Scientist: This site on a bacterial lumazine-binding protein mixes greasy side chains with charged and polar ones. How does a small binder cover the former without leaving the latter short of partners?

The target sequence is: MSIEEKIEQVIDDLIQTATTYDISKLDNIYHDKLKVVMIDIDDNVNIADKETFKNIFKSKKEAGDPPMNTWAKYHKIDVDGTNAHVLLSRKNNLSGVNQILTLSIDLLFEDNRWQVIREVIFLRPDLE

The starting binder, a 63-residue miniprotein, is: NFSEEEIEEKIERFKRFLDKMIKKGRLIPEVAEFRLAARKKRLENGEDDGDDETYLVFELYIF

Computed backbone of the complex, before any changes:
């Protein structure tokens, strides 16, 4: 399995884990220094660290939110030594309004595994 | 733990934010109702996630 295929598998596992609110597996996939940056349609910036981001998944699970869709489209996977970057799109309708998300994900190889250390999420209107 | 008055105040602020998002076409009323009920339940359990707007944005667009 190439390193690119391993990175893709990590992100596939992340998608499965996140969309089903598996908090303990998220804790293993996300690096302790994780930062998530979301830029909404109005260019407002929202930032969460690992514990805050996990708590959002926990709150959605406790509220009884249904599983999220798993649709994803990979655009690019780049590997440079112990660093990797993934660019992908996702779609969701969690607000009742269709949204396209462009995700820029940074991974770090540490403790003999690839861990997600940064996500930048751009919210875009669904033009179709 | 929050008093009844504190919970009512936090819920009213949250409702105003939800209404703003509905008016912008970013949220439908059925989902707003669900988020409001979930937020109220968390406040009744003494859980406060801080910035309501940041938490809601992540809940609606997280992944």
């Amino acid at each position: 399995m190439s390193i690119e295929e391993k990175i893709e598998q990590v992100i596939d596992d992340l998608i499965q884990t996140a969309t089903t609110y598996d908090i303990s597996k998220l804790d293993n996939i996300y690096h302790d220094k994780l930062k998530v940056v979301m830029i909404d349609i109005d260019d407002n910036v929202n930032i969460a660290d690992k514990e805050t981001f996990k708590n959002i998944f926990k709150s959605k699970k406790e509220a009884g939110d249904p599983p999220m869709n798993t649709w994803a489209k990979y655009h690019k996977i780049d590997v440079d030594g112990t660093n990797a970057h993934v660019l992908l799109s996702r779609k969701n309708n969690l607000s009742g309004v269709n949204q396209i998300l462009t995700l820029s994900i940074d991974l770090l190889f540490e403790d003999n595994r690839w861990q997600v250390i940064r996500e930048v999420i751009f919210l875009r209107p669904d033009l179709e | 733990n929050f008093s009844e008055e504190e919970i009512e105040e936090k819920i009213e602020r949250f409702k105003r934010f939800l209404d703003k998002m509905i008016k912008k076409g970013r949220l439908i009323p059925e989902v707003a109702e669900f988020r409001l009920a979930a937020r109220k339940k968390r406040l009744e359990n003494g859980e406060d996630d801080g910035d309501d707007e940041t938490y809601l944005v992540f809940e609606l667009y997280i992944f």

Colleague: We can compare variants with the working design, meaning the best so far. Every structure and binding outcome here is computed, not measured.

Scientist: Take R26E/L27P. In a binder loop, R26 touches target I41, forms a salt bridge with D42 and hydrogen-bonds through its backbone to S95, which L27 also touches. Is this a stronger binder or a weaker one?

Colleague: A far weaker one, by prediction, with no reliable placement on the target. Glutamate could repel target D42, and proline could distort the loop.

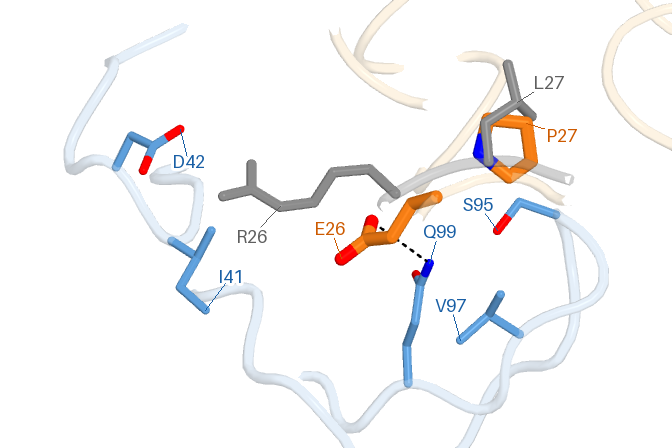
R26E/L27P near target I41, D42 and S95, with old side chains gray, new ones orange and target residues blue. Each close-up shows one of several predicted models, with close polar atoms joined by dashes; the discussion ignores those that don't recur across predictions.

Scientist: In G25W/F63M, binder G25 only grazes target V97. The terminal F63 lies against target L14, I15, A18, R90 and L103, its backbone bonding to R90 and N92. Does this improve binding?

Colleague: No, predicted binding is far worse, and no dependable pose emerges. Methionine may fill the ring's pocket poorly, or tryptophan may strain the loop.

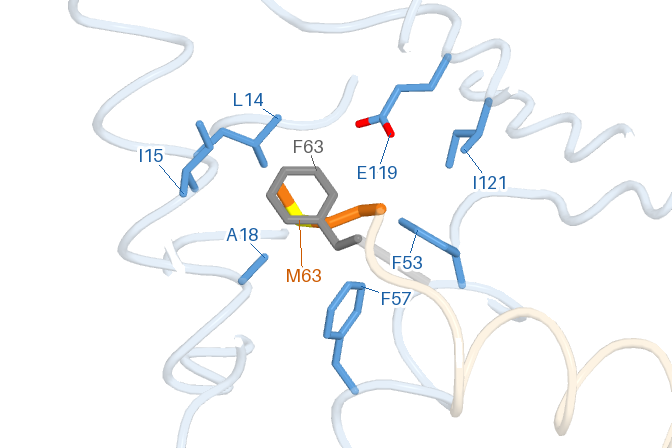
F63M with target L14, I15, A18, F53 and F57.

Scientist: What about E59P/I62M? Binder E59, in the third helix, hydrogen-bonds to target S59 and K60. Just beyond, I62 contacts target F53, I56, F57, K60 and M68. Is the complex strengthened or weakened?

Colleague: Greatly weakened in the prediction, which leaves the pose uncertain. Proline lacks the amide hydrogen a helix uses, though methionine may share the blame.

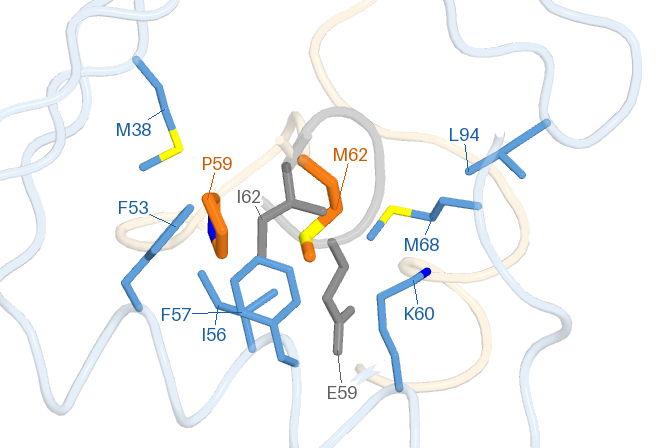
E59P/I62M beside target F53, I56, F57, K60 and M68.

Scientist: With L27Y/Y61L, binder L27 starts against target S95, and Y61 against target M38, Q99 and L123. Would the binder lose grip?

Colleague: Yes, its grip is expected to loosen. Y27 still touches target S95. L61 keeps target L123 and gains a backbone bond to N92, but loses M38 and Q99. Its shorter reach may be the cost, although both changes could contribute.

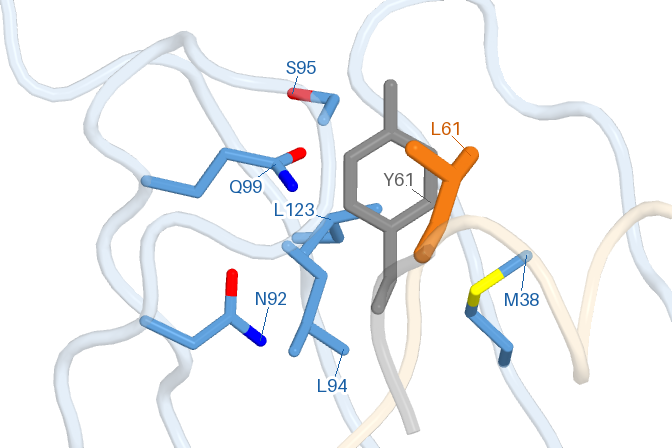
Y61L with target M38, N92, Q99 and L123.

Scientist: Consider R42N/F58L. Binder R42, in the second helix, touches target S59 and pairs with E62. F58, in the third, sits among target V36, M38, N46, I47, A48, F53 and I56. Would this disrupt binding?

Colleague: Yes, modelled binding suffers. N42 loses the salt bridge, and L58 retains only target M38 and I56. Leucine probably underfills that broad patch, but the lost charge pair could matter too.

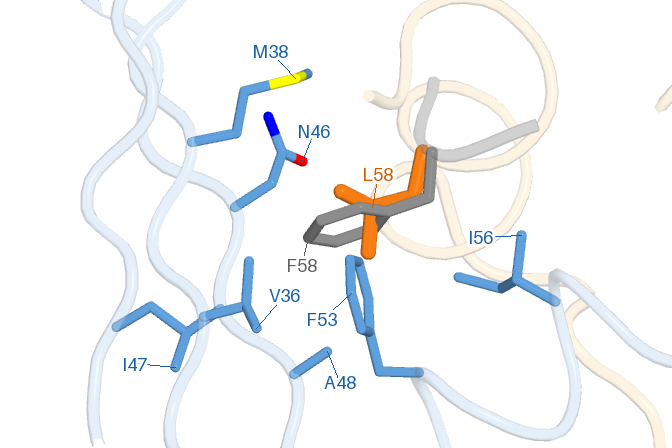
F58L among target V36, M38, A48, F53 and I56.

Scientist: In F34I/Y55N, binder F34 rests on target A63 and D65, while Y55 lies on target I56 and hydrogen-bonds to the backbone of N55. Stronger or weaker?

Colleague: Weaker, as computed. I34 makes no lasting contact, and the binder's new asparagine touches target I56 without the hydrogen bond. Both replacements seem too short to do what the rings did.

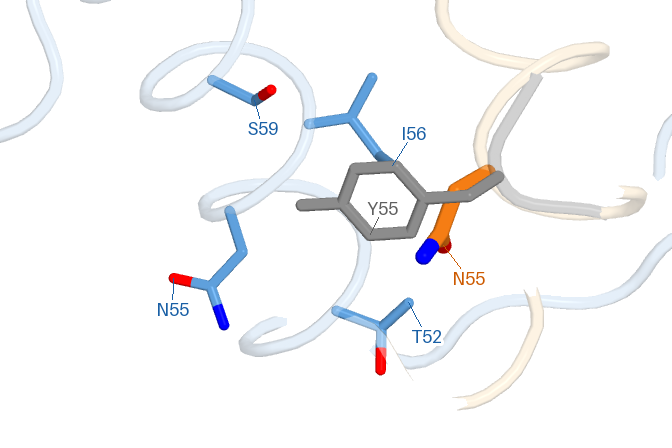
Y55N near target N55, I56 and S59.

Scientist: L60F/I62V changes binder L60, which touches target S95, and I62, on the patch around target F53 and F57. Does binding improve?

Colleague: No, it is predicted to worsen. Both new residues keep the same partners, so their own contacts don't explain it. Elsewhere, binder R26, F34 and T54 each lose a contact, perhaps through a small shift in seating.

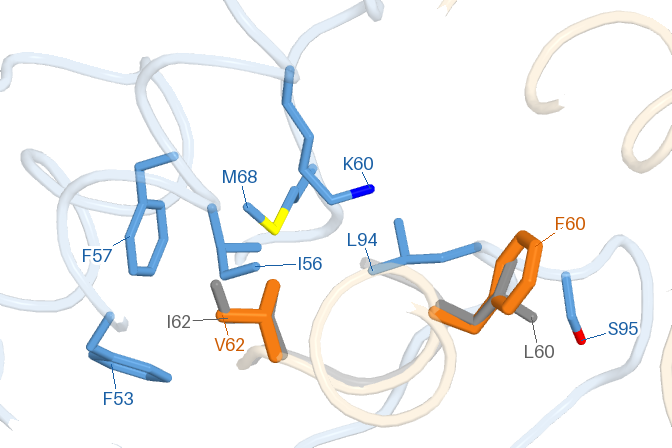
L60F/I62V with target F53, F57, M68 and S95.

Scientist: For E47V/E59D, binder E47 lies in a loop near the like-charged target E62, and E59 bonds to target S59 and K60. Does this strengthen or weaken the complex?

Colleague: It strengthens the predicted complex, and this becomes the working design. V47 has no steady partner. D59 gives up target S59 but keeps its backbone bond to K60 and adds a salt bridge there. Relieved repulsion, the new pairing or both could be responsible.

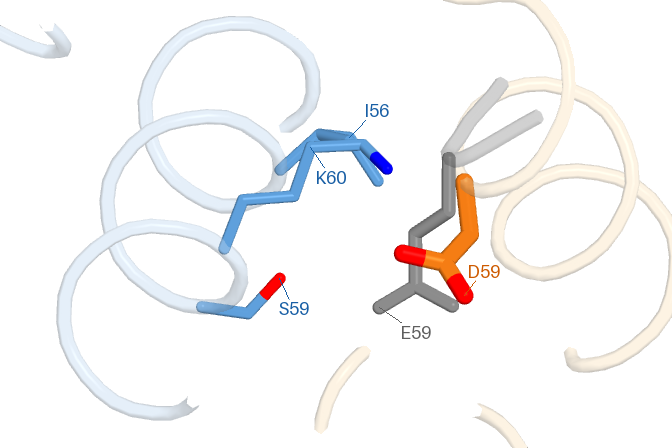
E59D beside target I56, S59 and K60.

Scientist: Then F58T/F63Y. Binder F58 covers the patch around target V36 and F53, and F63 occupies the L14 and L103 pocket, now touching F57 and M68 too. Would the grip loosen?

Colleague: Yes, the modelled grip loosens greatly. T58 reaches only target M38 and I56. Y63 stays in the pocket and hydrogen-bonds to target E119, but loses I15. That new bond may not repay the lost packing or the cost of burying a hydroxyl.

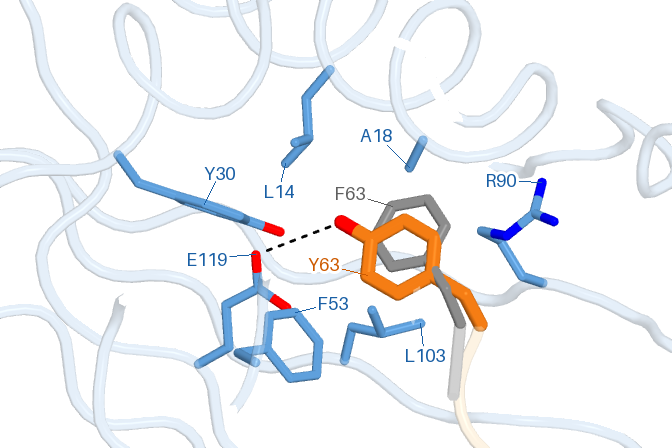
F63Y with target L14, A18, R90, L103 and E119.

Scientist: G25E/F63E puts acids where the binder's glycine brushes target V97 and its terminal ring fills the pocket. Would binding be disrupted?

Colleague: Yes, severely, according to the prediction. E25 still hardly touches target V97. E63 forms a salt bridge with target R90 and touches M68, but leaves L14, I15, A18 and L103. A charge pair seems a poor trade for nonpolar burial.

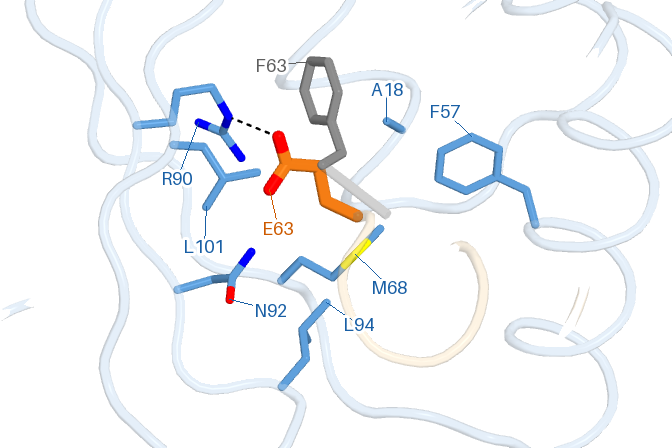
F63E near target A18, M68, R90 and N92.

Scientist: R42P/F58Y replaces the binder arginine paired with target E62 and the ring beside target M38 and F53. Which is it, stronger or weaker?

Colleague: Far weaker by prediction, with no trustworthy pose. Proline removes the charge and may kink the second helix, so this cannot tell us whether tyrosine alone would fit.

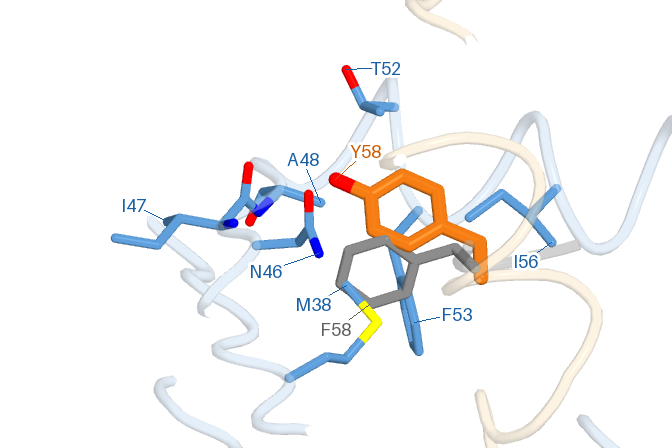
F58Y among target M38, N46, A48, F53 and I56.

Scientist: L27E/F63Q changes the binder leucine on target S95 and the ring against target L14, A18 and L103. Is binding improved?

Colleague: No, it is expected to be much worse, and the binder finds no convincing position. Polar glutamine probably suits the greasy pocket poorly, though the added acid may also hurt.

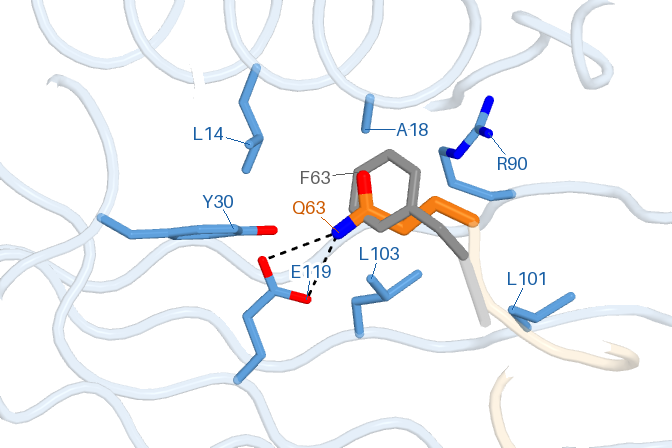
F63Q with target L14, A18, R90 and L103.

Scientist: And I62P alone? That binder isoleucine contacts target F53, I56, F57, K60 and M68. Does the complex strengthen or weaken?

Colleague: It is predicted to strengthen, so I62P joins the working design. P62 trades target F53 and I56 for L94. Binder L60 gains a backbone bond to target N92 as F63 loses its own, and D59 comes near the like-charged target D65. Proline may preset the tail's bend, which neither methionine nor valine would do.

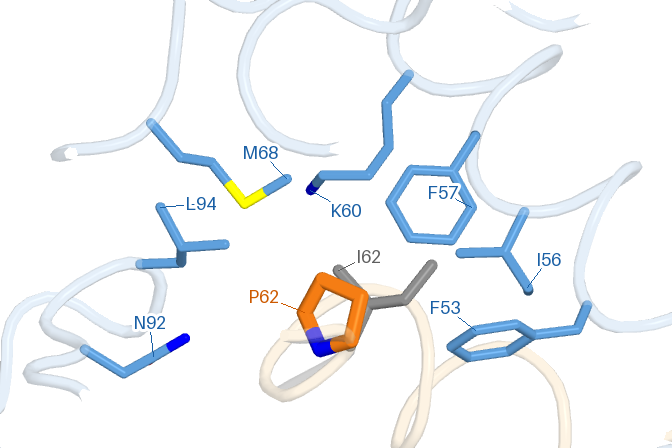
I62P beside target F57, K60, M68 and L94.

Scientist: With G25R/F63V, the binder again changes its glycine by target V97 and its ring in the L14 pocket. Would it lose grip?

Colleague: Yes, the computed grip slackens. R25 scarcely meets target V97. V63 keeps the backbone bond to target R90 but packs only against A18 and M68. Valine is nonpolar yet probably too small, though losing the glycine may also count.

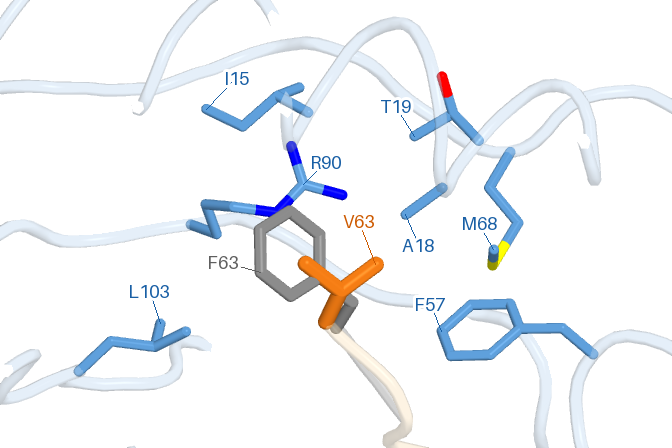
F63V with target I15, A18, M68, R90 and L103.

Scientist: D49F changes a binder loop aspartate that hydrogen-bonds to target N55 in the working design. Would that disrupt binding?

Colleague: Yes, predicted binding falls sharply. F49 lies against target N55, I56 and S59, but the hydrogen bond is gone. Binder R42 also loses its bond to target N55, and F34 leaves target A63. The ring seems to break up a polar network that its packing cannot replace.

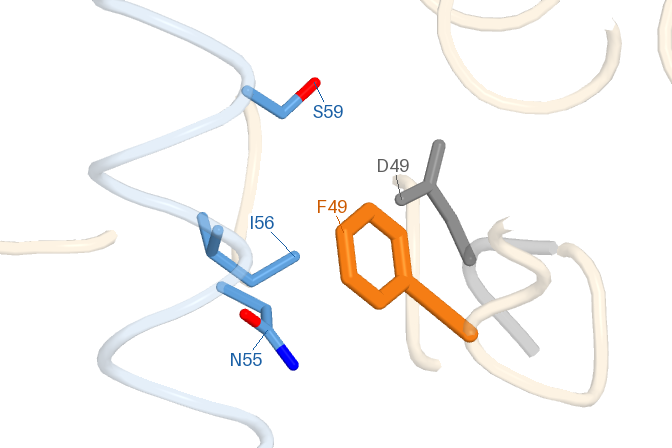
D49F near target N55, I56 and S59.

Scientist: In I28T/D59L, binder I28 touches target G96 and bonds backbone to backbone with S95. D59 pairs with target K60 and lies near D65. A stronger binder or a weaker one?

Colleague: A stronger one in the prediction, and both changes are kept. T28 preserves those contacts and adds a hydrogen bond to the backbone of target S95. L59 keeps the backbone bond to target K60 and packs against that lysine, shedding both the salt bridge and the repulsion. Either change may drive the gain, but the salt bridge appears dispensable.

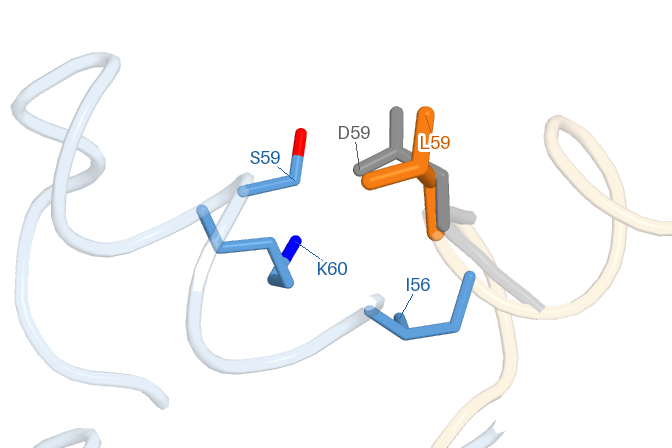
D59L beside target I56, S59 and K60.

Scientist: Which design is best overall?

Colleague: The one carrying I28T/E47V/E59L/I62P relative to the start. It is predicted to bind far better, with a confidently modelled interface.

Its sequence is: NFSEEEIEEKIERFKRFLDKMIKKGRLTPEVAEFRLAARKKRLENGVDDGDDETYLVFLLYPF

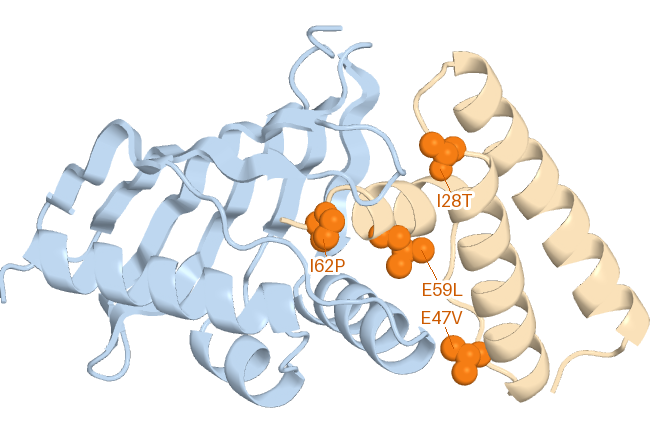
The final complex, with the target pale blue, the binder pale orange and side chains that differ from the start as orange spheres.

Scientist: So what does this target want from a binder?

Colleague: The predictions favor phenylalanine at binder positions 58 and 63, covering the patch around target V36, M38 and F53 and filling the pocket of L14, A18 and L103. Every variant replacing either fares worse, though each carries a second change. Between them, they favor leucine at 59 against target K60, tyrosine at 61 reaching M38 and Q99, and proline at 62 in the tail.

Around that core, they favor keeping binder F34 and Y55, with arginines at 26 and 42 facing target D42 and E62. Threonine at 28 suits the backbone of target S95, and aspartate at 49 suits target N55. They argue against smaller or polar replacements for the buried phenylalanines, a bulky ring at 49 and, more tentatively, prolines within helices or acids facing the target's acids.